# Minibinder substitutions against a tyrosine phosphatase domain protein

The target is the tyrosine specific protein phosphatases domain-containing protein from Pentapetalae.

Target sequence: MRTPARDFDPDSLRNILPKAVSSLEWAIAEGKGRVYVHCTAGLGRAPAVAIAYMFWFCGMNLNTAFEALTSKRPCGPNKRAIRGATYDLAKNDPWKEPFENLPEHAFEGVADWERKLIQDRVHSLRGT

Starting binder: HLSKEELFLQEIEEVLRELGLEHDKGGVIFEIEGFPVAVPESRHASRIARALRKRGIVAIDVN

The predicted pose of the binder on its target:
């Protein structure tokens, strides 16, 4: 049973994003592209999951995905949590500089090979 | 005619009417070209999701 996550706690959101996006990826495949994504607590986790999906799977950078969602439904999901989850999925080696030490805009975009790695890792979480 | 996003919004609006929630915000965000994902902010989201599942629509809770 999953513990409810809070959208104003960036470490909690960062930690659950990979599996939450994996669930969305599964749901899009099963729903033939038609999916209702909701958060029981009503605190806005669903927007962050959707933005991360668009960033990781739909060829958008973070800011493009953020604008695509927020222009239709004003909200302020935590970009830092999404950047952190992106870093967590893209890093290959613990020797890399910790995410907390990176510039403010780090991981608002990724290289094509990083995106593929992220997609593979998220896909591998299905069913877990 | 209607886009996939508009058709999905119409389905959600039908469910809102069935539930007596027609004044609730659908909160639907539709993405372009095969990725219509609805992201509501409704305290009734679990009821809406259940009704949508009866229509064969996938609904996930990201709590």
């Amino acid at each position: 049973m999953r513990t409810p996550a809070r959208d104003f706690d960036p470490d909690s959101l960062r930690n659950i994003l990979p599996k939450a996006v994996s669930s969305l990826e599964w749901a899009i495949a099963e729903g033939k592209g038609r999916v209702y994504v909701h958060c029981t607590a009503g605190l806005g986790r669903a927007p962050a999951v959707a933005i991360a999906y668009m960033f990781w799977f739909c060829g958008m950078n973070l800011n493009t995905a953020f604008e695509a969602l927020t222009s239709k439904r004003p909200c302020g999901p935590n970009k830092r949590a999404i950047r952190g989850a992106t870093y967590d999925l893209a890093k290959n080696d613990p020797w890399k500089e910790p995410f907390e030490n990176l510039p403010e805009h780090a991981f608002e975009g990724v290289a094509d090979w990083e995106r593929k790695l992220i997609q593979d890792r998220v896909h591998s979480l299905r069913g877990t | 005619h209607l886009s996939k996003e508009e058709l999905f919004l119409q389905e959600i609006e039908e469910v809102l009417r069935e539930l007596g929630l027609e004044h609730d915000k659908g909160g639907v965000i539709f993405e372009i070209e095969g990725f219509p994902v609805a992201v509501p902010e409704s305290r009734h989201a679990s009821r809406i999701a259940r009704a949508l599942r009866k229509r064969g629509i996938v609904a996930i809770d990201v709590n």

All structures and outcomes here are computed rather than measured, with each predicted complex scored at its interface.

## Step 1: Ile48 to Arg

Changing Ile48 to Arg is strongly disfavored by the calculation, so the starting design remains the parent. Ile48, in the binder's second helix, rests against target Tyr36, and the Arg variant cannot be placed reliably. A long, charged side chain probably suits this aromatic surface poorly.

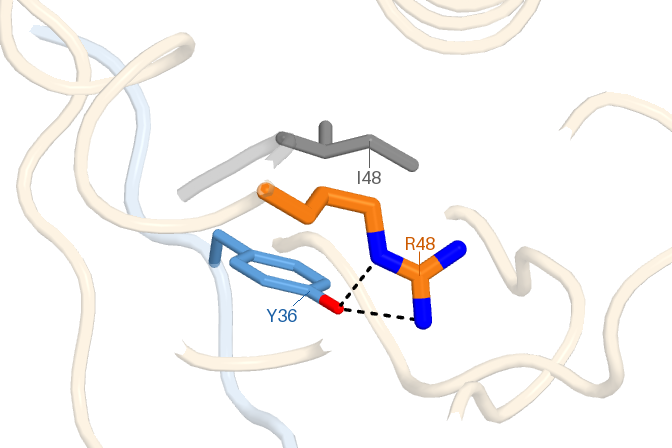
Ile48 to Arg beside target Tyr36, with the old side chain in gray, the new one in orange and target residues in blue. Only one of the repeated predictions is pictured each time, with dashes for its possible hydrogen bonds; the text counts only contacts that most of the models share.

## Step 2: Ala49 to Leu

With Ala49 to Leu, the design is far inferior to the parent by the score. In the same helix, Ala49 fits against target Tyr36 and His38. Leu yields no trustworthy complex, which suggests there is little room beyond a methyl group.

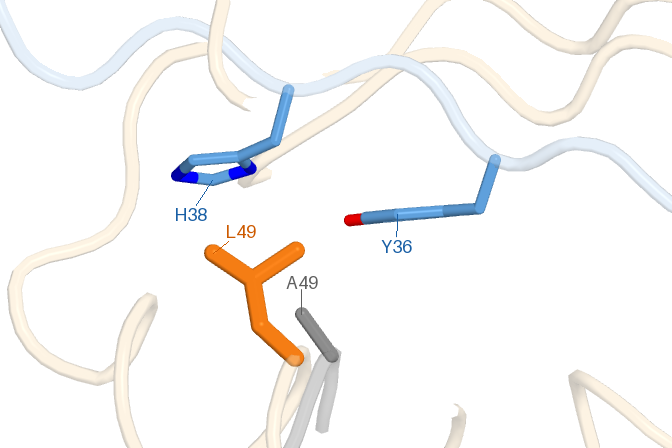
Ala49 to Leu, with target Tyr36 and His38.

## Step 3: Phe8 to Arg

The calculation disfavors Phe8 to Arg, in the first helix. Phe lies against target Arg34 and Val35, whereas Arg hydrogen-bonds to the backbone of target Gly33. Some contacts form elsewhere, but binder Pro36 loses its backbone bond to target Val35. Lost aromatic packing and a positive charge near target Arg34 may both contribute.

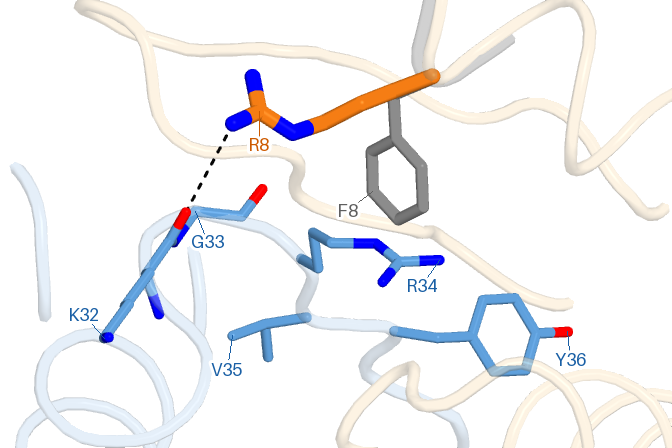
Phe8 to Arg, with target Gly33, Arg34 and Val35.

## Step 4: Phe8 to Tyr, Ala49 to Trp and Ile60 to Leu

Together, Phe8 to Tyr, Ala49 to Trp and Ile60 to Leu are heavily disfavored. In the parent, Ile60 on the third strand contacts target Ser23, Leu24, Ala27 and Val37. The variant's placement is uncertain. Crowding by Trp would agree with step 2, but no substitution can be blamed individually.

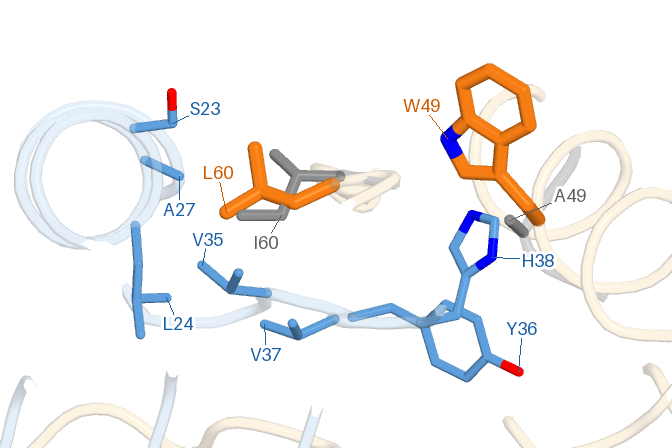
Ile60 to Leu and Ala49 to Trp, with target Ser23, Leu24, Ala27 and Val35 through His38.

## Step 5: Arg53 to Glu

Arg53 to Glu leaves the score about level, and the parent stays. This second-helix Arg only grazes target His38, and Glu finds no consistent partner, which may be why reversing the charge matters so little.

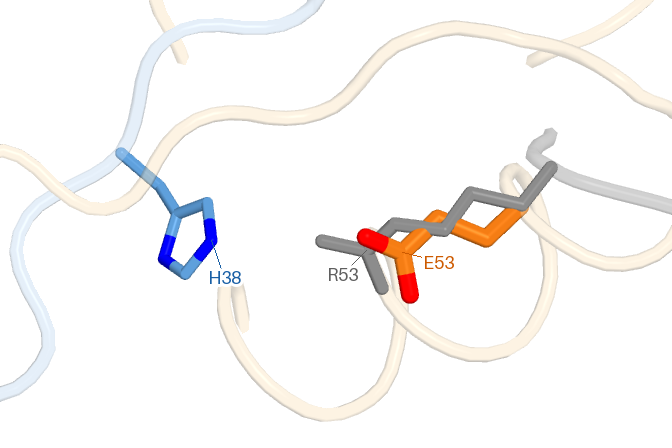
Arg53 to Glu near target His38.

## Step 6: Ile57 to Ser

The loop substitution Ile57 to Ser is inferior by the score. Ile leans on target Arg34, which Ser hardly reaches. The other contact changes match those of the neutral step 5, so the likely cost is lost nonpolar contact with that arginine.

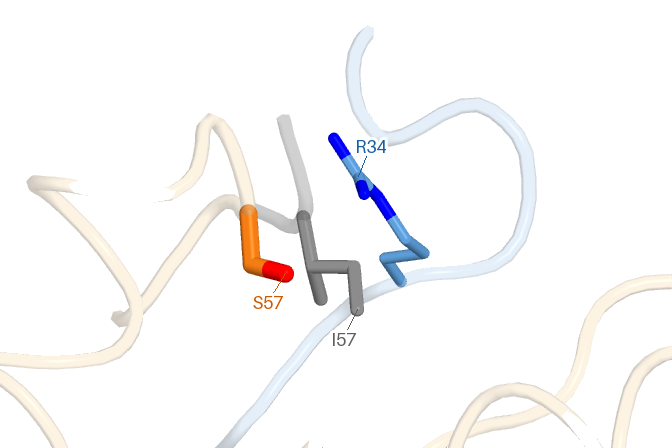
Ile57 to Ser beside target Arg34.

## Step 7: Ala38 to Trp

On the second strand, Ala38 to Trp is disfavored. Ala38 forms backbone hydrogen bonds with target Val35 and Val37 and touches target Tyr36. The Trp variant has no dependable predicted arrangement, perhaps because an indole cannot fit where the strands pair so closely.

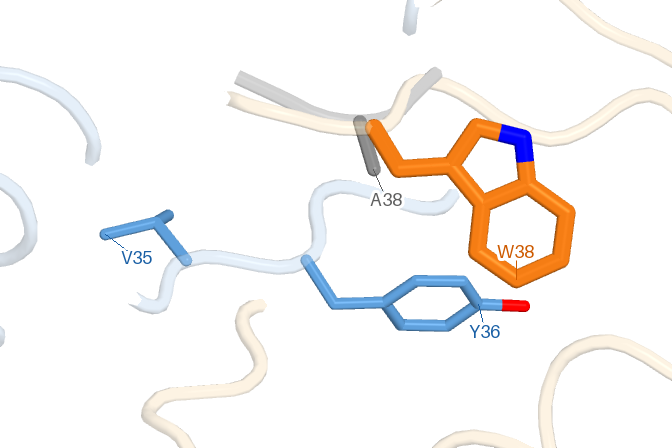
Ala38 to Trp, with target Val35 and Tyr36.

## Step 8: Glu41 to His

The calculation is indifferent to Glu41 to His, and Glu is retained. His still lies against target Arg73 from the second strand but gives up the salt bridge. Either that bridge is dispensable, or new contacts, such as binder Phe30 with target Ala50 and Met54, compensate.

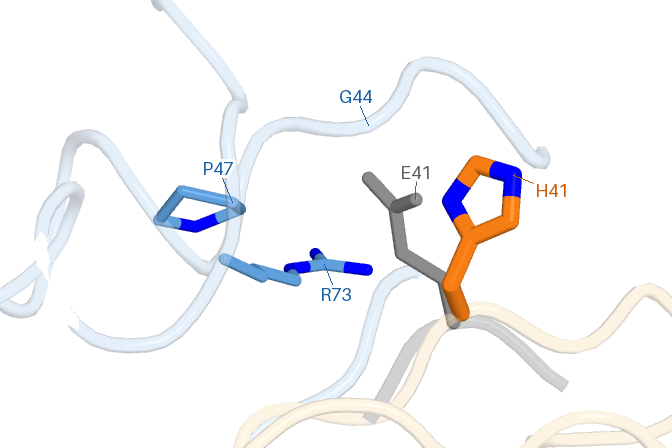
Glu41 to His, with target Gly44, Pro47 and Arg73.

## Step 9: Gly27 to Tyr

Gly27 to Tyr is superior by the score, and this variant becomes the parent. Both residues merely skim target Arg73, so direct contact does not explain the gain. Elsewhere, binder Phe30 picks up target Ala50 and Met54, but that also happens in step 8 without net benefit. Replacing flexible Gly might steady the first strand, where it sits.

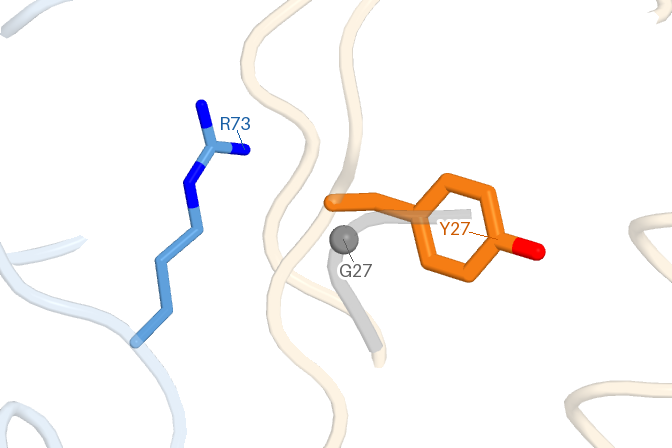
Gly27 to Tyr near target Arg73.

## Step 10: Ile29 to Gln

Against the new parent, Ile29 to Gln is disfavored. Either residue makes only marginal contact with target Lys72, yet binder Glu5 loses its salt bridge to that lysine, and binder Pro36 and Val37 lose contacts with target Val35. The effect looks indirect: this first-strand Ile may support the binder's own fold.

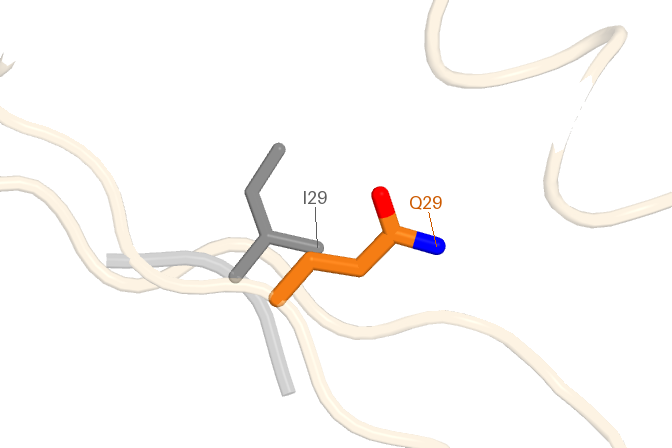
Ile29 to Gln, with no target residue near enough to show.

## Step 11: Pro40 to Ala

The calculation strongly favors Pro40 to Ala, which is carried forward. Both residues touch target Tyr36 and His38, but Ala adds backbone hydrogen bonds with target Val37 and Cys39. Proline lacks an amide hydrogen and restricts the backbone, so replacing it probably lets the second strand pair further along the target. Binder Val37 also gains contact with target Leu24, and binder Glu41 with target Cys39.

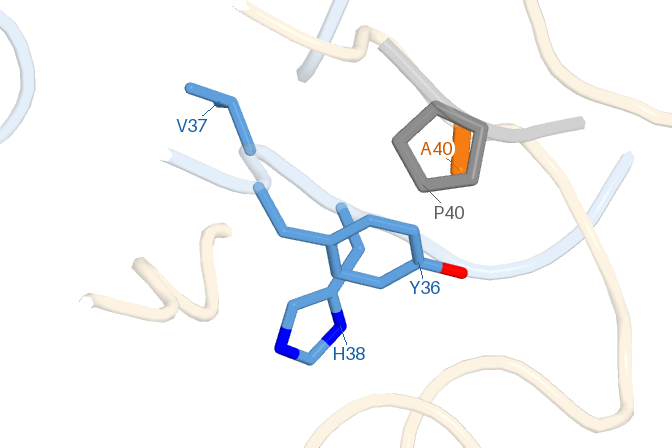
Pro40 to Ala, with target Tyr36, Val37 and His38.

## Step 12: Phe30 to Leu, Phe35 to Thr and Ile57 to Val

Combining Phe30 to Leu, Phe35 to Thr and Ile57 to Val gives a design superior by the score, and it takes over as parent. Leu30 keeps the first strand's contacts with target Leu69 and Lys72. On the second strand, Thr35 retains target Ile28 but lets go of Gly31 and Gly33. Val57 reaches target Val35 as well as Arg34, while binder Val58 gains backbone pairing with that arginine. Since the substitutions arrive together, their contributions cannot be separated.

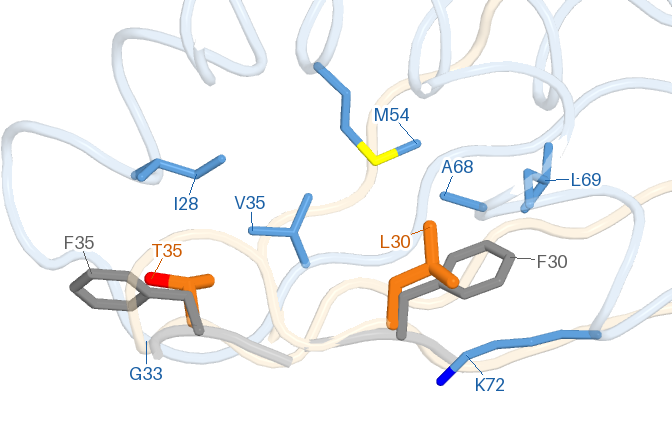
Phe30 to Leu and Phe35 to Thr, with target residues including Ile28, Gly33, Leu69 and Lys72.

## Step 13: Ala40 to Leu

Ala40 to Leu is inferior to the parent by the score. Leu preserves the backbone bonds to target Val37 and Cys39 and the contact with Tyr36, so those do not explain the drop. Among other shifts, binder Val39 loses target Leu69 and binder Val58 loses target Trp26, while hydrogen bonds appear elsewhere. Read with step 11, this suggests the position needs both a backbone NH and a small side chain.

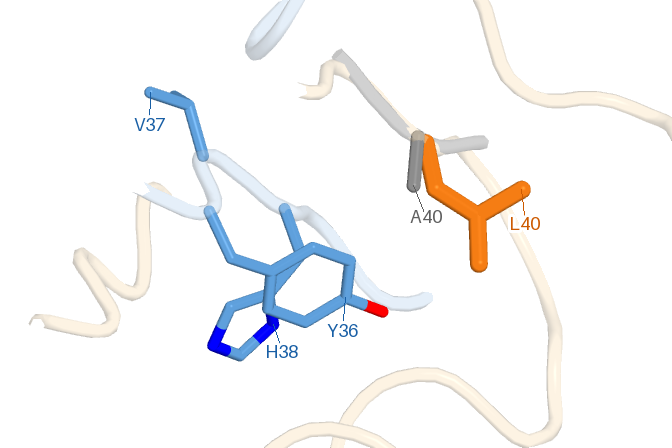
Ala40 to Leu, with target Tyr36, Val37 and His38.

## Step 14: Lys25 to Arg, Ser42 to Ala and Val62 to Met

The set of Lys25 to Arg, Ser42 to Ala and Val62 to Met roughly ties with the parent and is not kept. Loop residue Arg25 bonds through its backbone to target Arg73, and Ala42 preserves backbone pairing with target Cys39. Met62 reaches target Ile16 and Ala20 but leaves Ala46, and binder Glu41 loses its salt bridge. Gains and losses may cancel, or each may be minor.

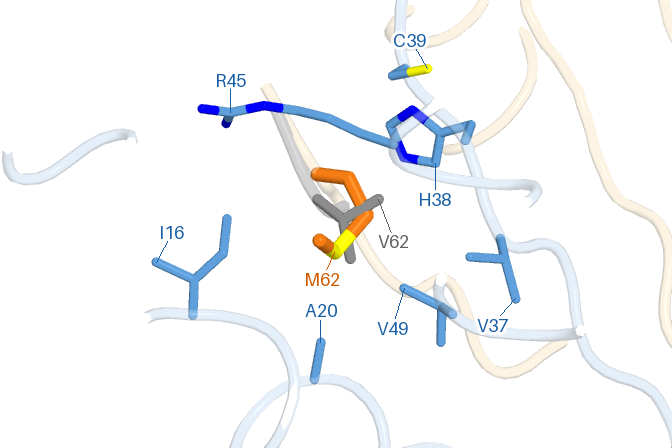
Val62 to Met, with target residues including Ile16, Ala20, Arg45 and Val49.

## Step 15: Ser42 to Thr

Ser42 to Thr is neither favored nor disfavored, so Ser stays. This second-strand position meets target Cys39 through backbone hydrogen bonding, which Ser, Ala and Thr all provide. That plausibly accounts for its tolerance.

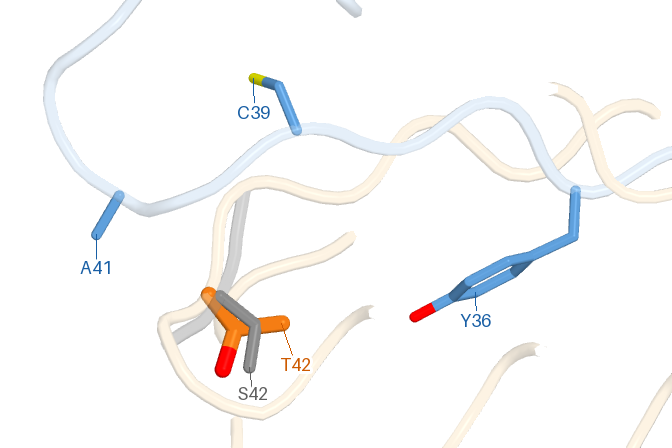
Ser42 to Thr, with target Tyr36, Cys39 and Ala41.

## Step 16: Asn63 to His

At the binder's C terminus, Asn63 to His makes no real difference to the score, and the parent stands. His keeps a backbone bond to target Arg45 but loses Asn's contact with target Cys39 and hydrogen bond to Thr40. Those may count for little, or a new bond from binder Glu41 to the backbone of target Gly42 may offset them.

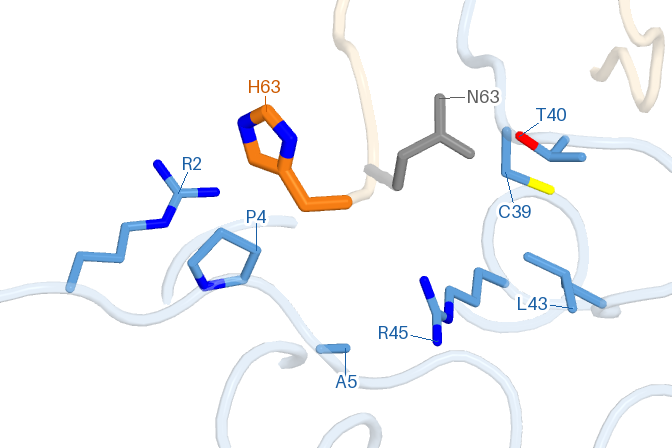
Asn63 to His, with target residues including Cys39, Thr40 and Arg45.

## Step 17: Asp61 to Asn

By the score, Asp61 to Asn is on a par with the parent, and it is not adopted. Both side chains sit against target His38 from the third strand, so the negative charge appears unnecessary.

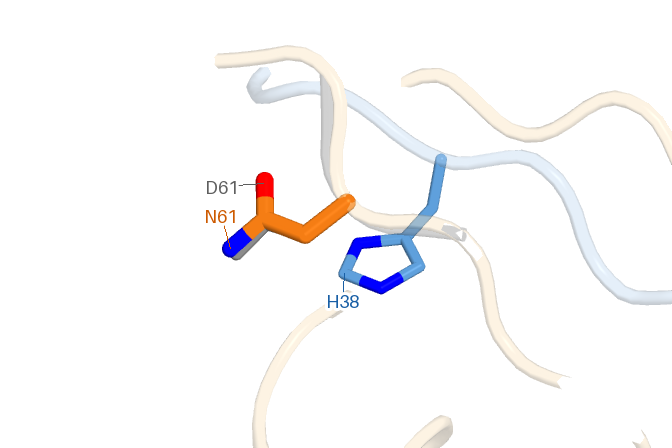
Asp61 to Asn beside target His38.

## The best design and what the predictions favor

The best design overall comes from step 12 and is far superior to the start by the score, with a confidently predicted interface. It carries Gly27 to Tyr, Phe30 to Leu, Phe35 to Thr, Pro40 to Ala and Ile57 to Val.

Final binder: HLSKEELFLQEIEEVLRELGLEHDKGYVILEIEGTPVAVAESRHASRIARALRKRGVVAIDVN

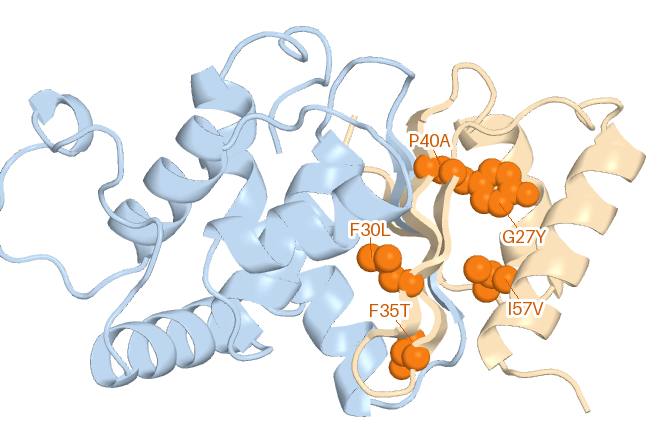
The whole final complex, with the target in pale blue, the binder in pale orange and side chains that differ from the start as orange spheres.

Above all, the predictions favor backbone pairing along target Arg34 to Cys39. Binder Pro36, Ala38, Ala40 and Ser42 supply one partner strand, and Val58, Ile60 and Val62 the other. Small side chains are preferred at binder positions 38, 40 and 49, all next to target Tyr36.

Around that pairing, the calculation favors nonpolar binder residues: Phe8 and Ile or Val at 57 against target Arg34, and Ile48 against target Tyr36. It also prefers binder Tyr27 to Gly and Ile29 to Gln, despite little direct contact. Binder positions 41, 42, 53, 61 and 63 tolerate the substitutions tried.

For better predicted binding, avoid Pro at binder position 40, bulky residues at 38, 40 or 49, and charged or strongly polar replacements at 8, 29, 48 or 57.